Substitutions in a nanobody against a bacterial DUF86 domain-containing protein

The target is a bacterial DUF86 domain-containing protein: MFRDKSSLIDILNSCESIERFIRNKSKNDFYNDEMMQEAVIRKIEIIGEASNRVSEDLKNRFPDFPWKKMRAMRNIMIHMYDELELDIVWETANNDIPLLRNRMKEIIPLVEE

The starting binder is a 125-residue nanobody (VHH): EVQLVESGGGLVQPGGSLRLSCAASGFTFSDYAMSWVRQAPGKGLEWIGRITIYGVTNYNPSLKSLVTISRDNSKNTLYLQMNSLRAEDTATYYCAKHERLLLHSRNPLEDIDYWGQGTTVTVSS

Predicted structure:
């Protein structure tokens, strides 16, 4: 049994958490706050994990959404352990997260349990 | 149709400064991250930096002290300010448009979907 709606909600909630964590913060604030760094990174990992749980049926309903790149988001964090760059995390949080949050708000109402 | 037109290149003396512009059309400029990329004669592409839709910049570490990227969404224009120019900064400079999501930001060139024609900067005494 697929749990597509709950996976999308996990993505949405994680996006909203990241936005809350970085609200009114500068890049310098982020670089100097290890707890914020780890929290943002963990939420990005959750987003990637949740996107991997989404069924092929749902992916086919929204083919314009970049499901493959969403899975890569997790891979970036997992495979960058010796090359982790805070610039990349900060850029993801500021560029991609608001776009993903908005898209999830559009998709979630269209998905039945 | 996406168009990116660079301008402001030319001859500049070592130690000098130059500001490049990129006029964008054919897409909603404010919705996309943008990069500058350069190619010195006989060399490969070198990514200079990127600016996100919210103005967050990320630079090639080797160029970080020389360059500042900015954007003016009201004019659909991307800018590259270069200071303290050296002979090795001689190159063709390209404006580049990213895909909407930057999920592969580890290699910024992978996320570029449109390129300008370039403008040439020559640093020579």
């Amino acid at each position: 049994m697929f749990r597509d709606k709950s996976s999308l909600i996990d993505i949405l909630n994680s996006c909203e958490s990241i936005e809350r964590f970085i609200r009114n913060k500068s890049k310098n604030d982020f670089y100097n706050d290890e707890m914020m760094q780890e929290a943002v990174i963990r939420k990005i990992e959750i987003i990637g994990e949740a996107s991997n749980r989404v069924s092929e049926d749902l992916k086919n309903r929204f083919p314009d959404f970049p499901w493959k790149k969403m899975r890569a988001m997790r891979n970036i964090m997992i495979h960058m352990y010796d090359e982790l760059e805070l610039d990349i995390v900060w850029e993801t949080a500021n560029n991609d997260i608001p776009l993903l949050r908005n898209r999830m708000k559009e998709i979630i109402p269209l998905v039945e349990e | 149709e996406v168009q990116l037109v660079e301008s402001g290149g030319g001859l500049v003396q070592p130690g000098g400064s130059l500001r490049l512009s990129c006029a964008a059309s054919g897409f909603t400029f404010s919705d996309y991250a943008m990069s500058w990329v350069r190619q010195a004669p006989g060399k490969g592409l070198e990514w200079i930096g990127r600016i996100t839709i919210y103005g967050v910049t990320n630079y090639n570490p080797s160029l970080k002290s020389l360059v500042t990227i900015s954007r003016d969404n009201s004019k659909n224009t991307l800018y590259l300010q270069m200071n303290s120019l050296r002979a090795e900064d001689t190159a063709t400079y390209y404006c580049a448009k990213h895909e909407r999501l930057l999920l592969h930001s580890r290699n910024p060139l992978e996320d570029i979907d449109y390129w300008g024609q370039g403008t040439t900067v020559t640093v020579s005494s």

The site is mostly helical. On the target, Met73, Ile76, Met77, Ile88 and Val89 offer nonpolar surface, as do Pro66, Pro98, Leu99 and Leu100, while Lys69, Glu83, Glu91, Asn94, Asn95 and Asp96 supply charged and polar groups. Numbering is sequential along each chain and follows no antibody scheme.

All structures and binding outcomes here are computed, not measured. Each step is made on the working design, meaning the best so far, and compared with it. Initially that is the starting nanobody, which cannot be placed reliably on the target.

1. Tryptophan in place of Thr52 and valine in place of Ile53, both in the binder's CDR2, decrease its predicted affinity. One substitution adds a bulky ring and the other shortens a nonpolar side chain. Neither design has a dependable pose, so contacts cannot explain the loss, and the pair is dropped.

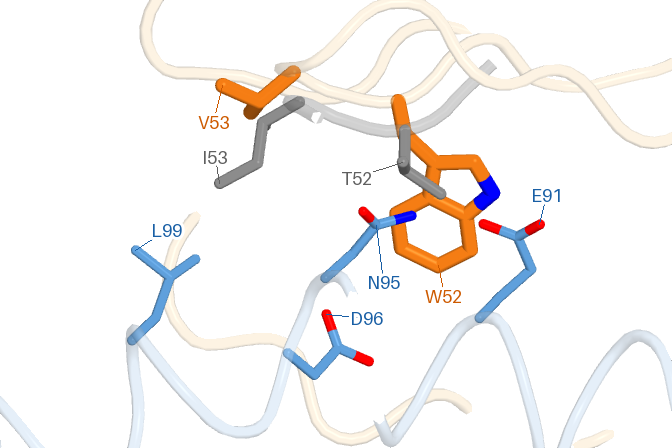
Tryptophan in place of Thr52 and valine in place of Ile53, with old side chains gray, new ones orange, and target Glu91, Asn95, Asp96 and Leu99 blue. These views use one predicted model apiece and draw its polar contacts as dashes; the description keeps to bonds found in a majority of the models.

2. With tyrosine in place of Arg106 in CDR3, the binder is expected to bind less tightly. The substitution trades a flexible, positive side chain for a neutral ring. The binding geometry is uncertain before and after, so no particular interaction can be blamed. Arg106 stays.

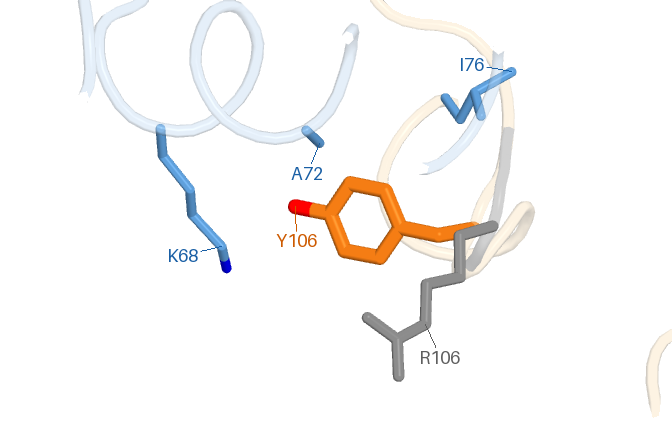
Tyrosine in place of Arg106, with the old binder laid onto the new pose beside target Lys68, Ala72 and Ile76.

3. The variant with tyrosine in place of Leu103 in CDR3 shows diminished binding in the prediction. A larger, more polar side chain may suit this position less well, although without a trustworthy pose for either design that is only a guess. Leu103 stays.

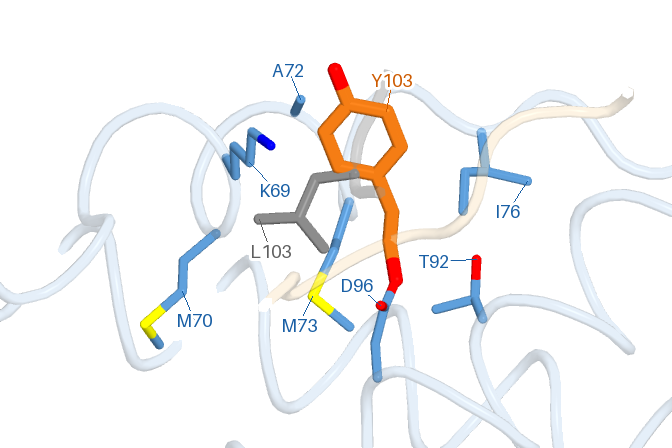
Tyrosine in place of Leu103, shown with target Lys69, Met70, Met73 and Asp96.

4. With lysine in place of Leu103 and tyrosine in place of Asp111, computed affinity decreases relative to the working design. Both substitutions make CDR3 more positive, one adding a basic group and the other removing an acid. The placement remains unresolved and their effects cannot be separated. Neither is kept.

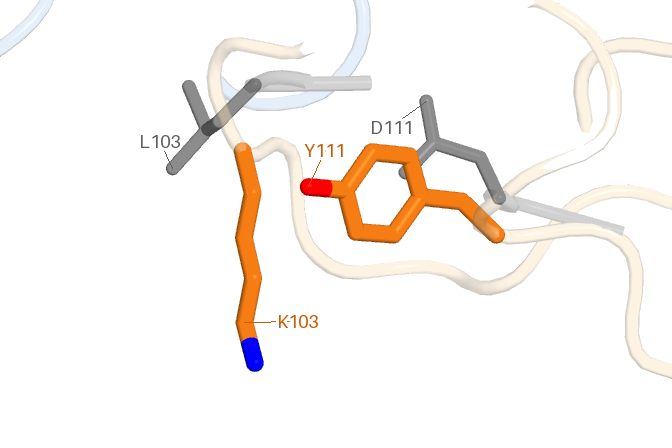
Lysine in place of Leu103 and tyrosine in place of Asp111, with the old binder laid onto the new pose.

5. Phenylalanine in place of Leu101 in CDR3 increases the binder's predicted affinity. The nanobody now takes up a credible pose, with Phe101 resting against target Pro66, Leu99 and Leu100. A broad aromatic ring plausibly covers this nonpolar patch better than leucine does, helping to anchor the loop. Phe101 joins the working design.

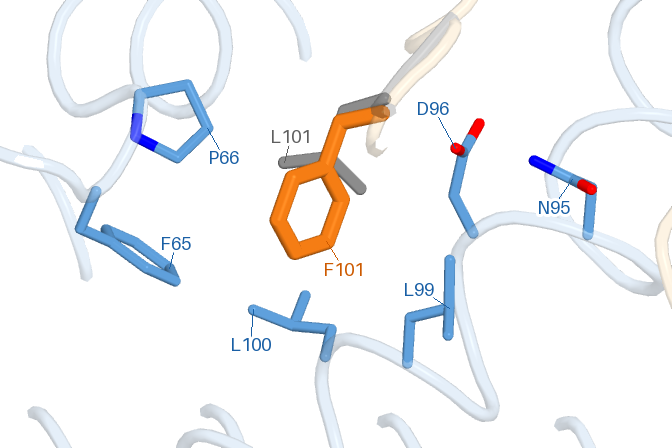
Phenylalanine in place of Leu101, shown with target Phe65, Pro66, Leu99 and Leu100.

6. Given glutamate in place of Thr52 in CDR2 and phenylalanine in place of His104 in CDR3, the binder is predicted to bind less tightly. Beforehand, Thr52 lies against target Glu91 and Asn95, while His104 touches target Ile88 and hydrogen bonds through its backbone to Thr92. Afterward there is no reliable pose. Glutamate might be repelled by Glu91, or the phenyl ring might fit poorly, but this step cannot distinguish the two. Both are discarded.

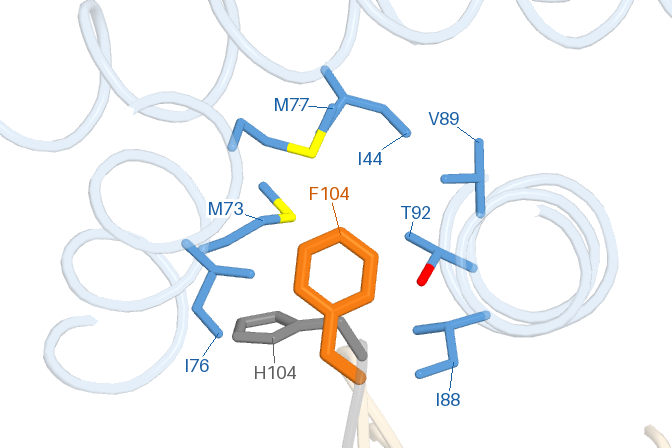
Phenylalanine in place of His104, shown with target Met73, Ile76, Met77, Ile88 and Thr92.

7. The variant carrying leucine in place of His104 has greatly enhanced predicted binding. This CDR3 residue keeps its backbone hydrogen bond to target Thr92, and its packing spreads from Ile88 to include Met73, Ile76, Met77, Val89 and Thr92. The likely reason is that a branched hydrocarbon settles into this greasy pocket more readily than a polar imidazole, which is costly to bury without partners. Leu104 is carried forward.

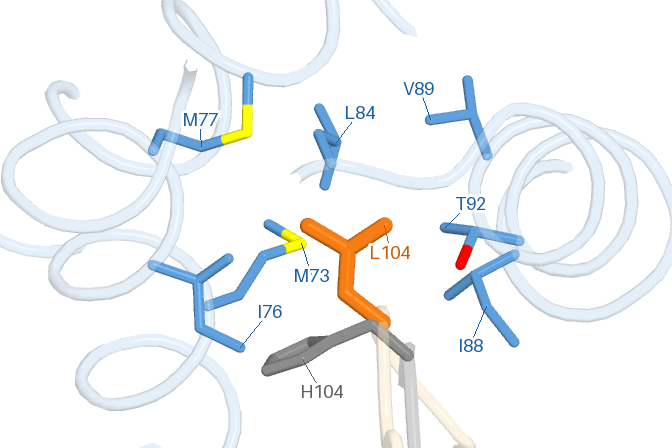
Leucine in place of His104, shown with target Met73, Ile76, Met77, Ile88, Val89 and Thr92.

8. With threonine in place of Tyr54 and arginine in place of Asn58, both in CDR2, modelled affinity rises above that of the working design. Tyr54 leans on target Pro98, whereas Thr54 hydrogen bonds to the backbone of target Asn94, and binder Ile53 takes over the Pro98 contact. Asn58 hydrogen bonds to target Lys27, Glu91 and the Asp87 backbone. Arg58 instead lies along Asp87, Ile88 and Glu91, forming a salt bridge with Glu91. A long, positive side chain seems well matched to that acidic stretch, but the gain belongs to the pair, and both are kept.

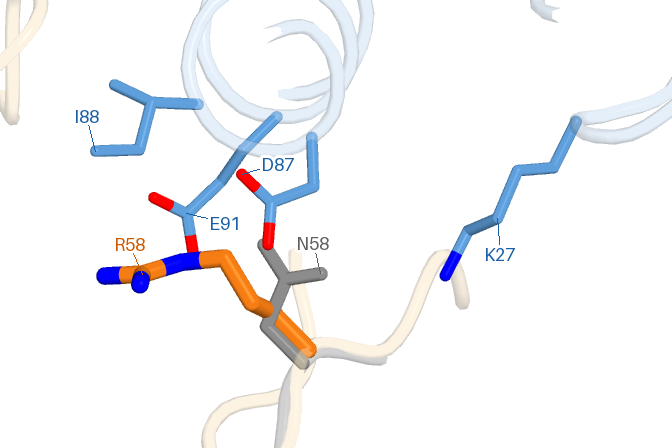
Arginine in place of Asn58, shown with target Lys27, Asp87, Ile88 and Glu91.

9. Methionine in place of Arg50 in CDR2 and histidine in place of Phe101 in CDR3 sharply decrease predicted affinity. In the working design, Arg50 forms a salt bridge with target Glu91, while Phe101 covers its nonpolar patch and makes a backbone hydrogen bond to target Lys69. The variant can no longer be positioned with confidence. Removing the charge or making the ring smaller and more polar could each be responsible, and neither is adopted.

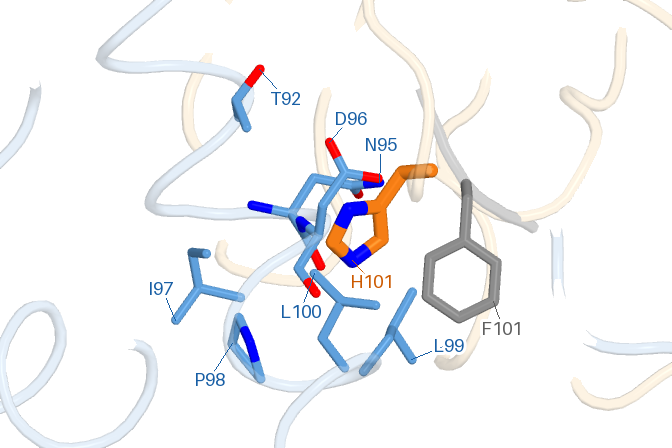
Histidine in place of Phe101, laid onto the earlier design's pose beside target Asn95, Asp96, Leu99 and Leu100.

10. With lysine in place of Arg100 in CDR3, the binder is expected to bind about as tightly as the working design. Arginine only grazes target Asn95, Asp96 and Leu99, and lysine settles against Leu99. Exchanging one long, positive side chain for another apparently matters little at such a lightly engaged position. Arg100 stays.

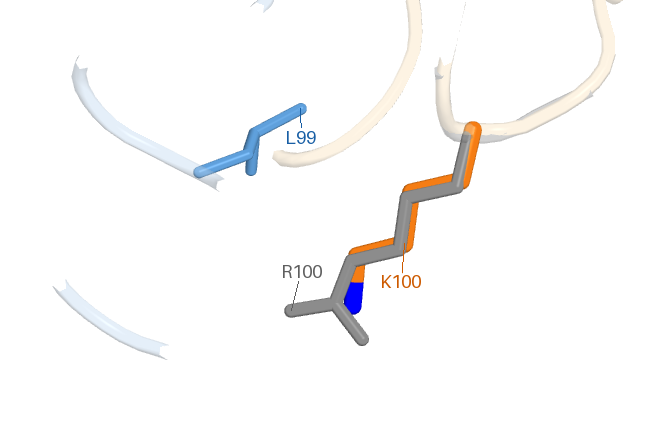
Lysine in place of Arg100, shown with target Leu99.

11. For the variant with asparagine in place of Ile53 in CDR2, computed binding is diminished. Isoleucine fits against target Asn95, Pro98 and Leu99, with a backbone hydrogen bond to Asn95, while asparagine merely brushes Asn95. Binder Thr52 also loses its contact with Glu91, and Thr54 its bond to Asn94. New contacts from binder Arg100 to target Leu99 and from Phe101 to Asp96 do not compensate. Nonpolar bulk here probably helps seat CDR2, and Ile53 is retained.

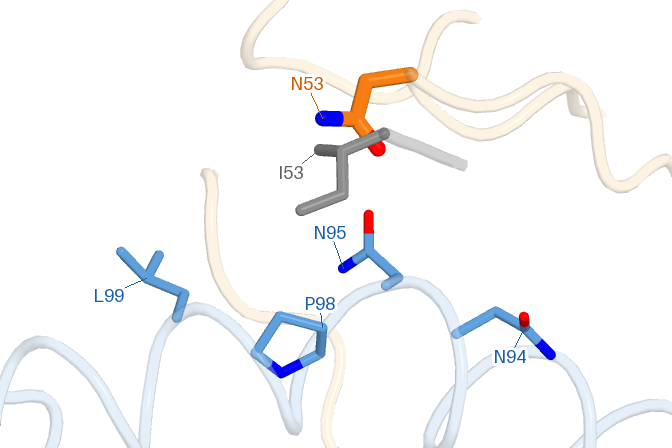
Asparagine in place of Ile53, shown with target Asn94, Asn95, Pro98 and Leu99.

12. With isoleucine in place of Phe101 in CDR3, predicted affinity falls far below that of the working design. The ring that covers target Pro66, Leu99 and Leu100 is gone, and so is any dependable pose. Since leucine also does worse here, hydrophobicity alone seems insufficient, and the size or flat shape of phenylalanine probably matters. Phe101 stays.

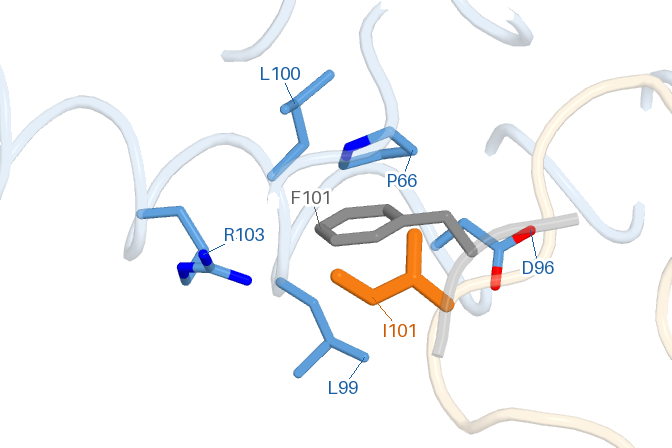
Isoleucine in place of Phe101, shown with target Pro66, Asp96, Leu99 and Leu100.

13. Tryptophan in place of Arg100 and asparagine in place of Arg106, both in CDR3, greatly decrease the binder's modelled affinity. Trp100 presses against target Phe65, Pro66, Leu99 and Arg103, where arginine makes only glancing contact with the surface. However, Asn106 gives up the salt bridge to target Glu83 and most of the contact with Ile88, and binder Leu104 loses touch with target Leu84. Those losses may outweigh the added packing, though the tryptophan could itself be harmful. Both arginines remain.

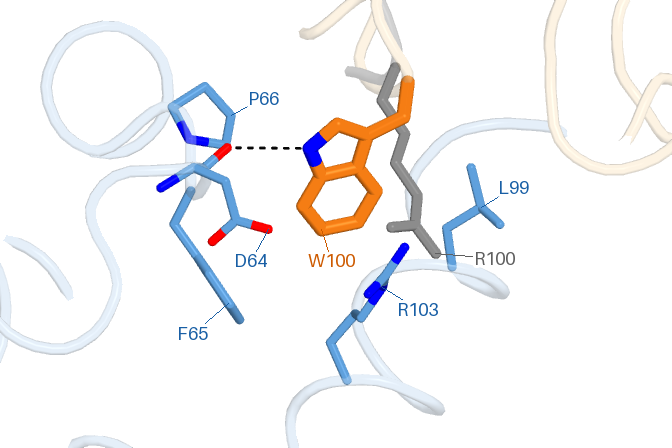
Tryptophan in place of Arg100, shown with target Phe65, Pro66, Leu99 and Arg103.

14. With threonine in place of Ile53 in CDR2, the binder is predicted to hold the target less tightly. Threonine scarcely reaches target Asn95 and lacks isoleucine's backbone hydrogen bond and its packing against Pro98 and Leu99. Binder Thr52 again parts from Glu91. Threonine branches as isoleucine does but is shorter and polar, which supports the reading that this position needs nonpolar reach. Ile53 stays.

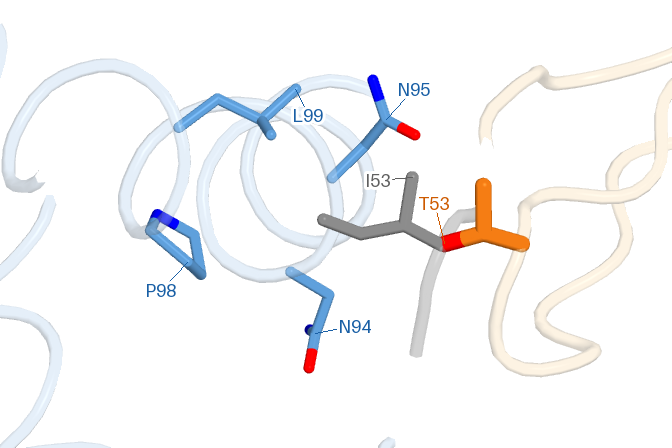
Threonine in place of Ile53, shown with target Asn94, Asn95, Pro98 and Leu99.

15. The variant with serine in place of Arg58 in CDR2 has diminished predicted binding. Serine hydrogen bonds to target Glu91, but arginine's salt bridge and its packing along Asp87, Ile88 and Glu91 disappear. The bridge from binder Arg106 to target Glu83 is lost too. This isolates a contribution from Arg58, probably through both length and charge, and it is retained.

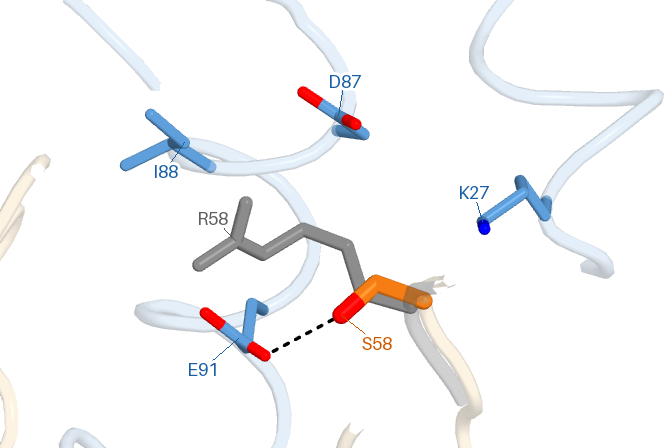
Serine in place of Arg58, shown with target Lys27, Asp87, Ile88 and Glu91.

16. With threonine in place of Ala33 in CDR1, computed affinity drops steeply from that of the working design. Alanine hardly meets target Asn95, and threonine forms a hydrogen bond to it. Meanwhile, binder Ile53 loses its backbone bond to Asn95 and its packing against Asn95 and Pro98. The larger side chain seems to gain its bond by displacing a more valuable neighbor, so Ala33 stays.

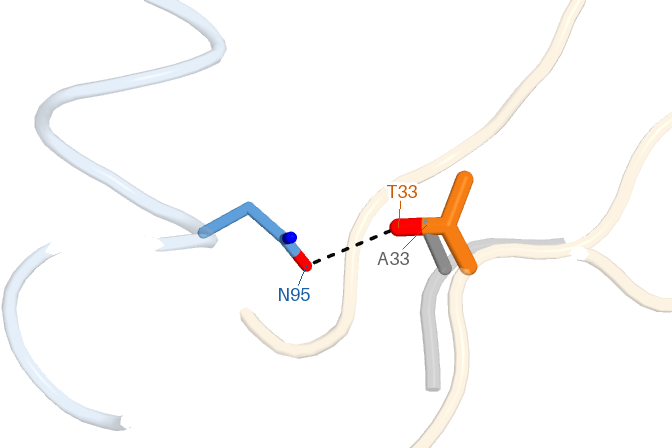
Threonine in place of Ala33, shown with target Asn95.

The best design overall comes from step 8. It differs from the start by Thr54, Arg58, Phe101 and Leu104, has a confidently modelled interface, and is predicted to bind far better.

Its sequence is: EVQLVESGGGLVQPGGSLRLSCAASGFTFSDYAMSWVRQAPGKGLEWIGRITITGVTRYNPSLKSLVTISRDNSKNTLYLQMNSLRAEDTATYYCAKHERFLLLSRNPLEDIDYWGQGTTVTVSS

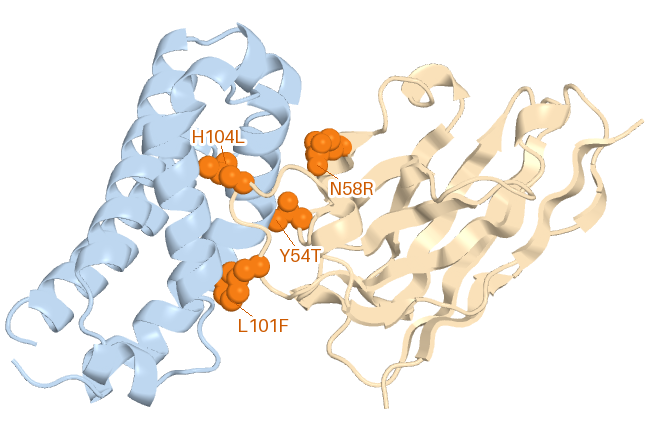
The whole final complex, with the target pale blue, the binder pale orange, and side chains that differ from the start as orange spheres.

Against this target, the predictions favor a CDR3 with well-fitted nonpolar side chains: phenylalanine at 101 over target Pro66, Leu99 and Leu100, and leucine at 104 in the pocket around Met73, Ile76 and Val89. Between them, binder Leu102 and Leu103 add packing and backbone hydrogen bonds to target Asp96. In CDR2, they favor isoleucine at 53 against target Asn95, Pro98 and Leu99, and a long, positive arginine at 58 reaching Glu91.

Further modelled salt bridges join binder Arg50 to target Glu91, binder Arg106 to target Glu83, and binder Glu99 and Asp111 to target Lys69. These look worth preserving, although their separate contributions, like that of Thr54, are not established. Binder position 100 accepts either arginine or lysine.

The predictions argue against smaller aliphatic side chains at binder position 101, polar ones at 53, and short, neutral ones at 58. They also favor keeping alanine at 33, where a new hydrogen bond does not make up for disturbing the contacts around it.